How does a protein hold on to a surface made largely of loops and strands, where prolines, glycines and aromatic rings lie among charged side chains? Burying a nonpolar patch pays only if the shapes fit, and burying a polar group costs energy unless a partner replaces its water. Our target, a DUF985 domain-containing protein, poses this problem to a nanobody.

Target sequence: MGERPELAAVLDMQPHPEGGWYRETWRSPVEFTPSGYGDTRAAATSIHFLLLPGERSAPHTVRSDELWFWHRGGPLLLNIDGEEIVLGPDVEHGQLLQAVVPGGVSQAARPAGDEYVLVSCIVSPGFDFADFRLD

Starting nanobody: QVQLQESGGGLVQAGGSLRLSCAASGSISSFALIGWYRQAPGKQRELVAAISSSGKTEYANSVKGRFTISRDNAANTVYLQMNSLKPEDTAVYYCNVVTYDEETGFDFYWGQGTQVTVSS

Predicted structure:
């Protein structure tokens, strides 16, 4: 890769193992050992996540719950265990501003159209790559 | 098409070290992300470490301080230095590459895997 897309460069984002572009925006200084995890996690973590037209978040699972919060661009198609929902600004016509993906459930995402999509993703207990699996 | 070949696995006693290598058919400086995953018997494949084209690294919490990912662009090779190995690190280790193309987006490539066995 010779260069990042301009928007990812402006926002200082890195490629995510699932596809798309991300930057961790916050990691809770509160740590604990959640039941069943075997070691410590932050209480929660957050990222900004960007998908450009034609990109996607590949099918994957995260052990912890993950909340998606729509911020700008076009609508996002979020697949949760085979059920597709739409995140976006048009709340009067059934688009959602946020959604929860339960821990251990397969998820994937893509822009609904020809616009980029910028979201935040919150993971609690906080994200660790040991909890992340591409399907 | 990117082809990946892992090497450097083997049997090692707990507390020992191994260095895994992933040789790539393309220039590794052009890849968006390179990572090491591992899969123990009966478990899902999990991410262990990743390094971006800018050199930024990420690690699973269970390996921080013990494992180091690095790359040698001239040799087109990515390394995983594994120190202070534990029986729990026993797995097949896979190299993964994420490429980015402006028209086609992201593509994902996997190596064949190399076995690491840590005896107690």
């Amino acid at each position: 890769m010779g260069e990042r897309p301009e928007l990812a460069a402006v926002l200082d984002m890195q490629p995510h193992p699932e596809g798309g572009w991300y930057r961790e925006t916050w990691r809770s200084p509160v740590e604990f050992t959640p039941s069943g995890y075997g070691d410590t996690r932050a209480a929660a973590t957050s990222i900004h996540f960007l998908l450009l037209p034609g990109e996607r978040s590949a099918p994957h699972t995260v052990r912890s719950d993950e909340l998606w919060f729509w911020h700008r661009g076009g609508p996002l198609l979020l697949n949760i265990d085979g059920e597709e929902i739409v995140l976006g600004p048009d709340v009067e016509h059934g688009q959602l501003l946020q959604a929860v993906v339960p821990g251990g459930v397969s998820q994937a995402a893509r822009p609904a159209g020809d616009e980029y999509v910028l979201v935040s993703c919150i993971v609690s207990p906080g994200f660790d790559f040991a909890d992340f699996r591409l399907d | 098409q990117v082809q990946l070949q892992e090497s450097g696995g083997g049997l090692v006693q707990a507390g020992g070290s191994l260095r895994l290598s992933c040789a790539a058919s393309g220039s590794i400086s052009s890849f968006a992300l390179i990572g090491w995953y591992r899969q123990a018997p009966g478990k899902q494949r999990e991410l262990v470490a990743a390094i971006s084209s800018s050199g930024k690294t990420e690690y699973a919490n269970s390996v921080k301080g013990r494992f180091t990912i690095s790359r040698d662009n001239a040799a087109n090779t990515v390394y995983l230095q594994m120190n202070s190995l534990k029986p729990e690190d026993t797995a097949v280790y896979y190299c993964n590459v994420v490429t980015y193309d402006e028209e086609t987006g992201f593509d994902f490539y996997w190596g064949q895997g190399t076995q690491v066995t840590v005896s107690s």

Numbering runs sequentially along each chain, rather than by an antibody scheme. All structures and binding outcomes here are computational estimates, and none has been measured. Each trial mutates the reference, the best design so far.

Trial 1 makes Phe108→His in the binder's CDR3 loop, where the phenyl ring rests against target Glu18 and Ala58. Does predicted binding go up, go down or stay flat?

Prediction: Down, so the reference stays. The variant has no reliable pose to inspect, but a smaller, more polar ring may suit this patch less well.

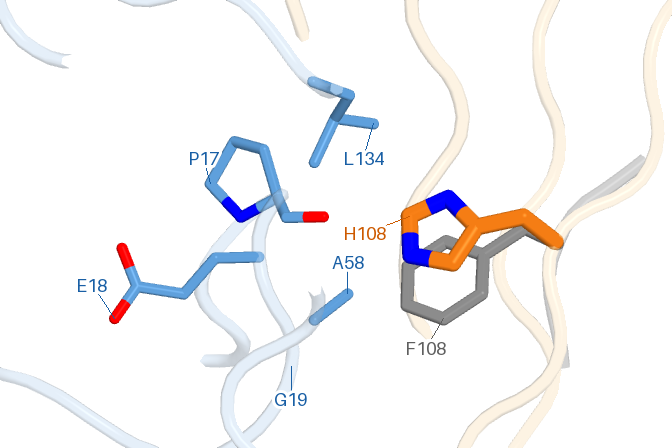
Phe108→His near target Glu18, Ala58 and Leu134, with the old side chain gray, the new one orange and target residues blue. Each close-up shows one of several predicted models, with close polar atoms joined by dashes; only those that persist from model to model count as bonds in the text.

Trial 2 makes Phe31→Ser in CDR1, at a residue that only grazes target Met1. Would this hurt the binder's modelled grip?

Prediction: Yes, it would weaken it, and the reference is unchanged. No dependable pose emerges. So faint a contact hardly explains the loss; perhaps the ring supports the binder's own loop.

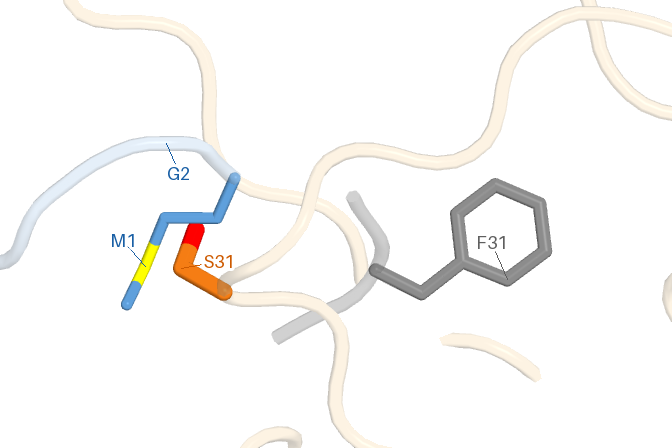
Phe31→Ser, laid onto the reference pose, near target Met1 and Gly2.

Trial 3 pairs Ser30→Met in CDR1 with Ser52→Ile in CDR2. Ser30 brushes target Met1, and Ser52 hydrogen-bonds to target Gln14. How does predicted affinity change?

Prediction: It rises, and this variant becomes the reference. Met30 still only brushes Met1, while Ile52 lies against Gln14 and Pro15. Binder Ser54 also loses its hydrogen bond to Gln14. Nonpolar packing may be worth more here than those bonds, though neither mutation can be credited separately.

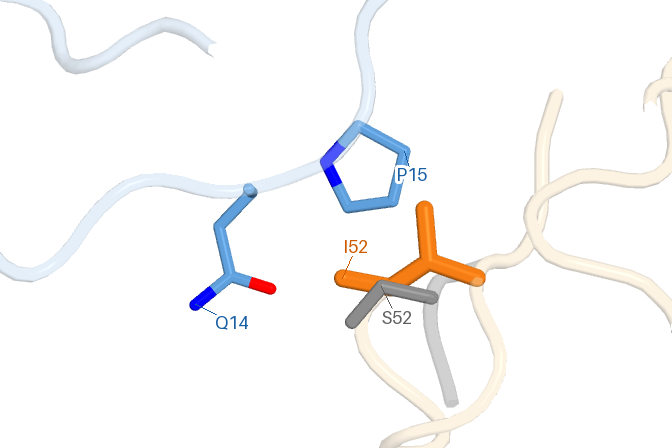
Ser52→Ile beside target Gln14 and Pro15.

Trial 4 combines Met30→Asp and Ile52→Tyr, replacing the residues that skim target Met1 and cover target Gln14 and Pro15. Up, down or flat for computed binding?

Prediction: Flat, so we keep the reference. Asp30 makes no lasting contact, while Tyr52 leans on Gln14 and hydrogen-bonds to target Tyr22. Target Arg133 gains a salt bridge with binder Glu46 but loses its hydrogen bond with binder Gln44, and binder Leu47 leaves target Phe132. Gains and losses plausibly cancel.

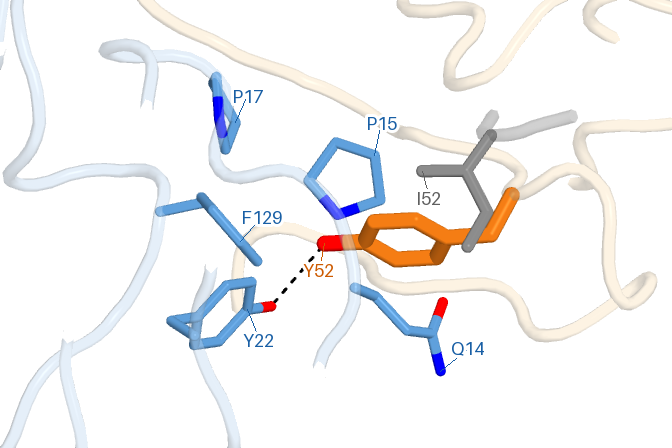
Ile52→Tyr among target Gln14, Pro15 and Tyr22.

Trial 5 makes Phe31→Ala, at the CDR1 ring that grazes target Met1. Would this hurt how the binder sticks in the model?

Prediction: Yes, it is expected to hurt, and the reference stands. Ala31 has no persistent target contact. Both a polar and a nonpolar small residue have now fared worse, suggesting that the ring's bulk helps shape CDR1.

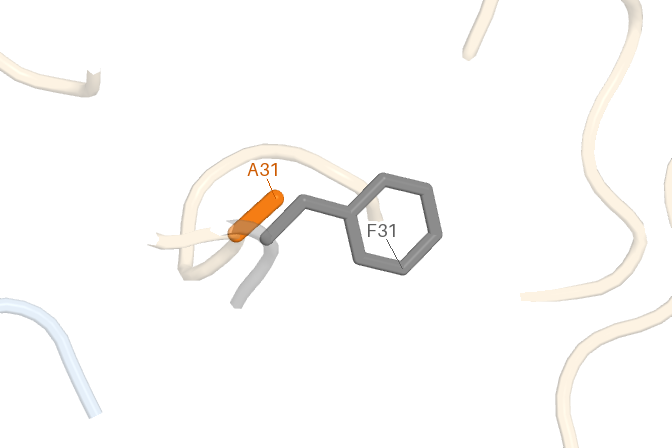
Phe31→Ala, with no target residue near enough to draw.

Trial 6 makes Leu33→Phe in CDR1, where leucine sits against target Pro17. In the model, does the complex tighten or loosen?

Prediction: It tightens greatly, giving a new reference. Phe33 stays on Pro17 and the pose shifts. Binder Tyr37 now meets target Arg133 and hydrogen-bonds to the backbone of target Leu134. Binder Ile52 reaches target Phe129, while binder Leu47 leaves Pro17 and Phe129. Aromatic faces pair well with proline rings, which may seat the whole binder better.

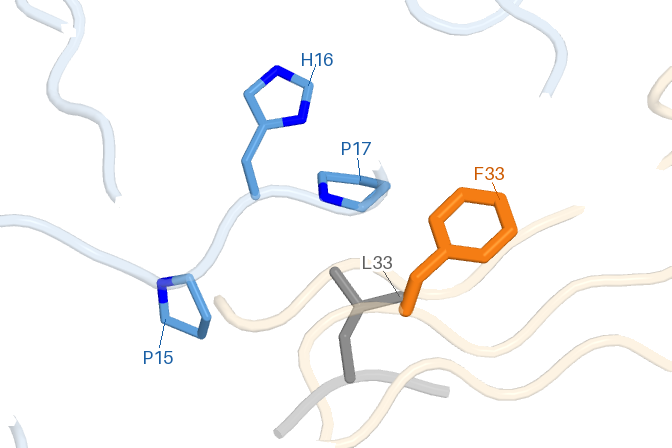
Leu33→Phe beside target Pro15, His16 and Pro17.

Trial 7 brings Glu102→Gln and Phe106→Val to CDR3. Glu102 lies near the like charge of target Glu3, and Phe106 nestles against target Pro15, Gly19, Gly20, Trp21 and Glu55. Up, down or flat for predicted binding?

Prediction: Sharply down, so the reference remains. No trustworthy pose is found. Valine probably cannot cover the surface that the glycines leave open, outweighing any relief of charge repulsion, but the two mutations are not tested apart.

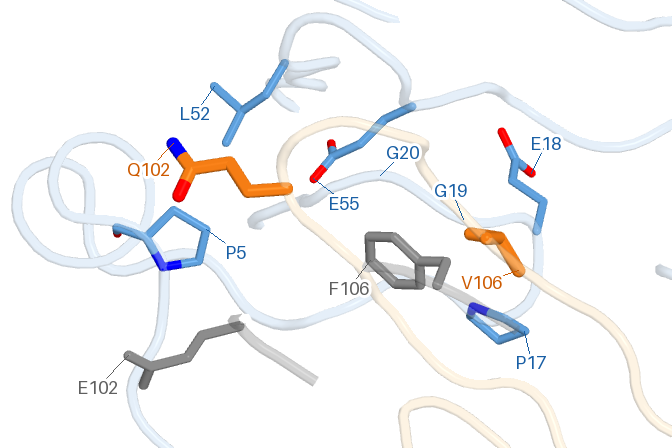
Phe106→Val and Glu102→Gln, laid onto the reference pose, near target Gly19, Gly20 and Glu55.

Trial 8 joins Ser29→Gln in CDR1 with Phe106→Trp. Ser29 skims target Met1 and Gly2, and Phe106 occupies the patch around target Gly20 and Trp21. Would the modelled grip suffer?

Prediction: Yes, badly, and we keep the reference. Gln29 has no stable contact. Trp106 retains the old neighbors and adds a hydrogen bond to target Glu55, while binder Lys64 loses its salt bridge to target Asp39. The contacts do not readily explain so large a drop; the bigger ring may strain the fit, or Gln29 may contribute.

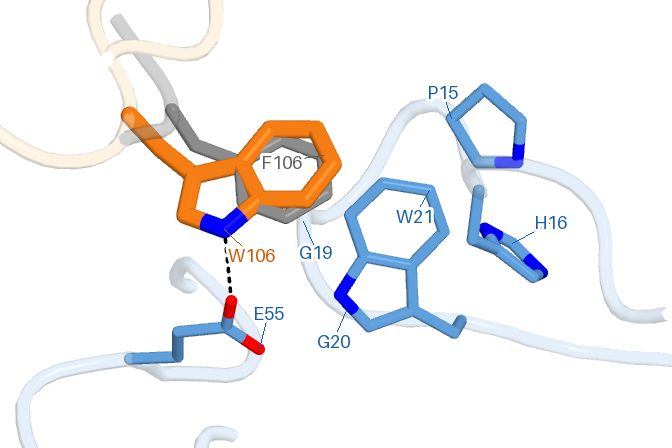
Phe106→Trp among target Pro15, Gly19, Gly20, Trp21 and Glu55.

Trial 9 makes Tyr100→Phe and Phe106→Tyr in CDR3. Tyr100 rests on target Pro5 and Trp21, which Phe106 also touches from its glycine patch. What happens to predicted affinity?

Prediction: It falls steeply, leaving the reference in place. The variant yields no credible pose. Every change at 106 has accompanied a large loss, hinting at a close fit for phenylalanine, although each came with a second mutation.

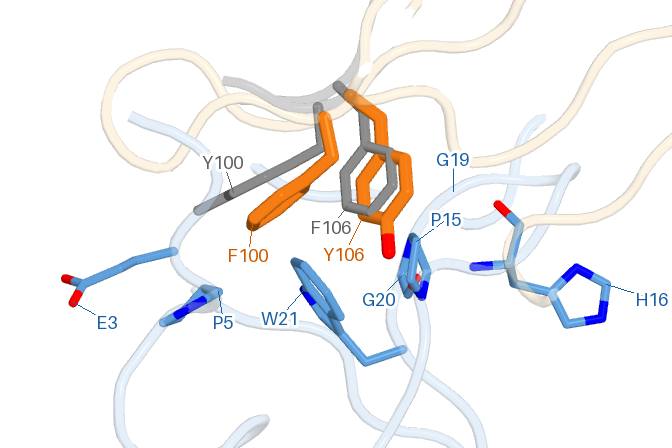
Phe106→Tyr and Tyr100→Phe, laid onto the reference pose, near target Pro5, Gly20 and Trp21.

Trial 10 makes Thr99→Ser, at a CDR3 residue with no regular target contact. Does computed binding move up, move down or stay flat?

Prediction: Up, and this variant becomes the reference. Ser99 makes no lasting contact either, but binder Met30 gains target Arg4, binder Ala32 gains target His16, and binder Gln44 settles against target Arg133. Removing a methyl group may let the neighboring loops sit closer.

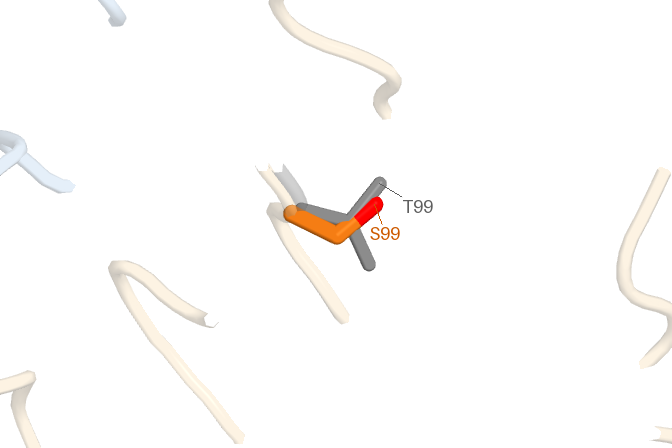
Thr99→Ser, with no target residue within drawing range.

Trial 11 combines Ala32→Tyr in CDR1 with Ile52→Tyr. Ala32 touches target Pro15 and His16, and Ile52 touches target Phe129. Would this hurt how the binder sticks in the model?

Prediction: Yes, severely, so the reference holds. There is no reliable pose. Crowding at the alanine's position is a reasonable suspect, since Tyr52 appeared earlier without a net loss, though in a different pose and with a different partner mutation.

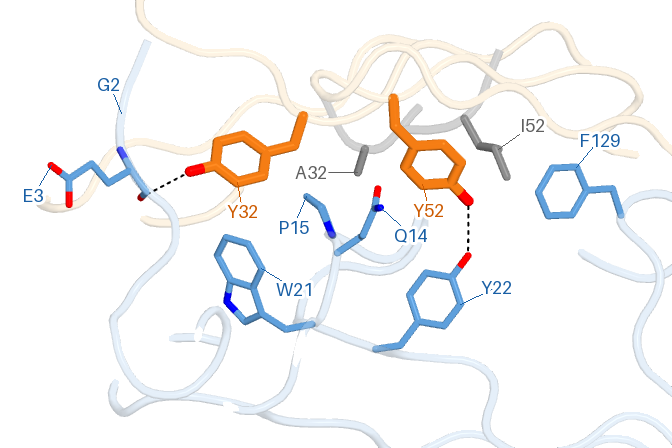
Ala32→Tyr and Ile52→Tyr near target Pro15, Trp21 and Phe129.

Trial 12 makes Ser29→Asn, at a CDR1 residue that now has no consistent target contact. Does the modelled complex tighten or loosen?

Prediction: Neither, and the reference is kept. Asn29 also stays clear of the target, while binder Ala32 picks up target Pro17. One small polar residue probably serves as well as another at this edge.

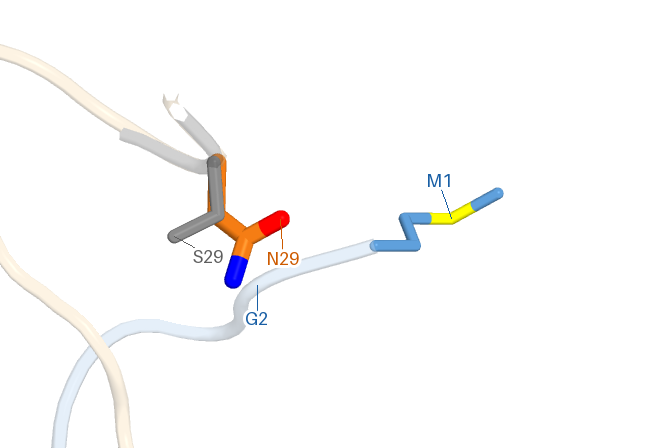
Ser29→Asn near target Met1 and Gly2.

Trial 13 makes Asn96→Asp at the base of CDR3, in light contact with target Leu134. Up, down or flat for predicted binding?

Prediction: Down, so the reference stays. Asp96 keeps that light contact, but binder Gln44 no longer rests on target Arg133. The shape hardly changes, so the likely cost is a negative charge beside a nonpolar residue.

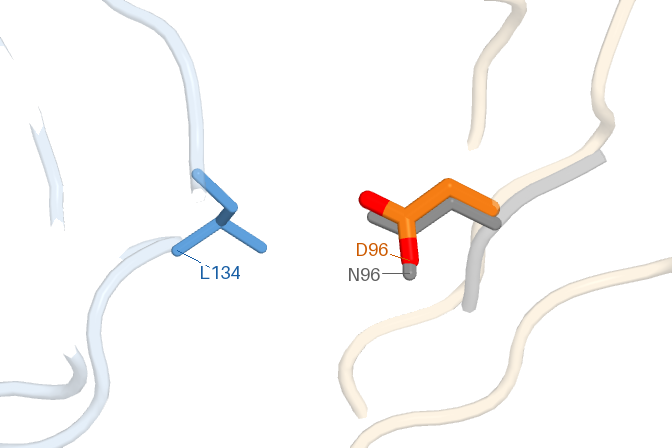
Asn96→Asp beside target Leu134.

Trial 14 makes Tyr100→Val, replacing the CDR3 ring that lies on target Pro5 and Trp21. Would this hurt the modelled grip?

Prediction: No, it should hold steady, and the reference is unchanged. Val100 keeps Trp21 and trades Pro5 for target Pro15, while binder Val98 leaves target Pro17. Nonpolar contact seems to suffice here without an aromatic ring.

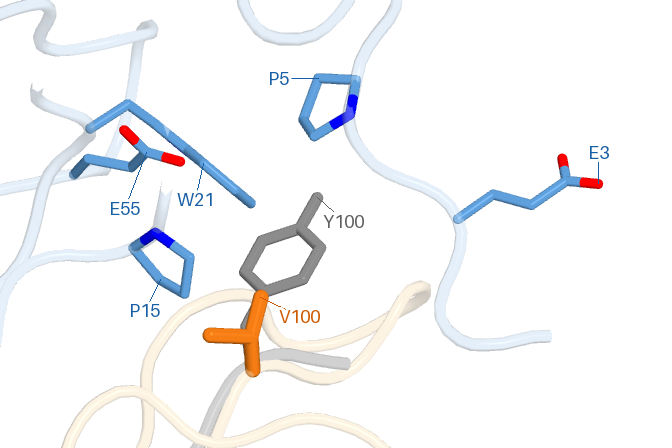
Tyr100→Val near target Pro5, Pro15 and Trp21.

Trial 15 makes Tyr100→Arg, at the same ring on target Pro5 and Trp21. How does predicted affinity respond?

Prediction: It falls a long way, and the reference stands. The pose shifts and Arg100 forms a salt bridge with target Asp128. Binder Met30 loses target Arg4 and Trp21, and binder Ala32 loses target His16. A charged side chain probably suits the tryptophan patch poorly, and the new ion pair seems not to repay the lost packing.

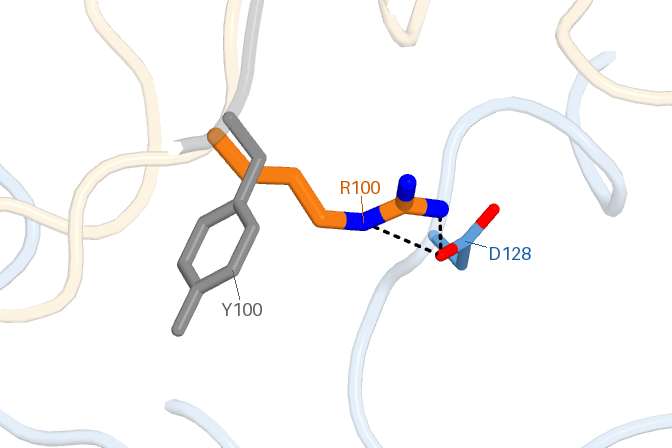
Tyr100→Arg with target Asp128, the old binder laid onto the new pose.

The best design overall is the one from trial 10, carrying Ser30→Met, Leu33→Phe, Ser52→Ile and Thr99→Ser. It is predicted to bind far better than the start, with a confidently modelled interface.

Final nanobody: QVQLQESGGGLVQAGGSLRLSCAASGSISMFAFIGWYRQAPGKQRELVAAIISSGKTEYANSVKGRFTISRDNAANTVYLQMNSLKPEDTAVYYCNVVSYDEETGFDFYWGQGTQVTVSS

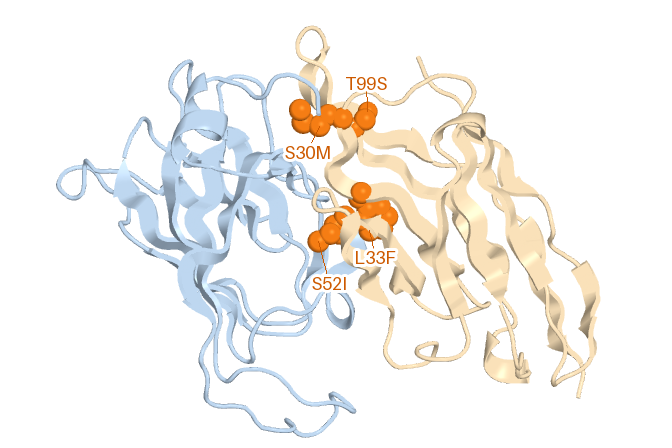
The final complex, with the target pale blue, the binder pale orange and side chains that differ from the start as orange spheres.

So what does this target want? The predictions favor well-fitted nonpolar cover for its stretch from Pro15 to Trp21. On the binder, that means phenylalanine at 33 against the proline, at 106 over the glycines and at 108 beside target Glu18, Ala58 and Leu134. Position 100 accepts tyrosine or valine against target Trp21. Met30 and Ile52, favored as a pair, end up on the target's N-terminal region and Phe129 respectively. The framework adds polar anchors: binder Gln44 to target Arg133, binder Tyr37 to the target Leu134 backbone, and binder Lys64 to target Asp39.

The predictions also favor a bulky Phe31 and a small Ser99, though neither makes much contact. They argue against aspartate at 96, arginine at 100 and histidine at 108 and, less certainly, against enlarging Ala32 or replacing Phe106. Avoid giving up snug packing around the target's prolines and tryptophan for the sake of a new hydrogen bond or salt bridge.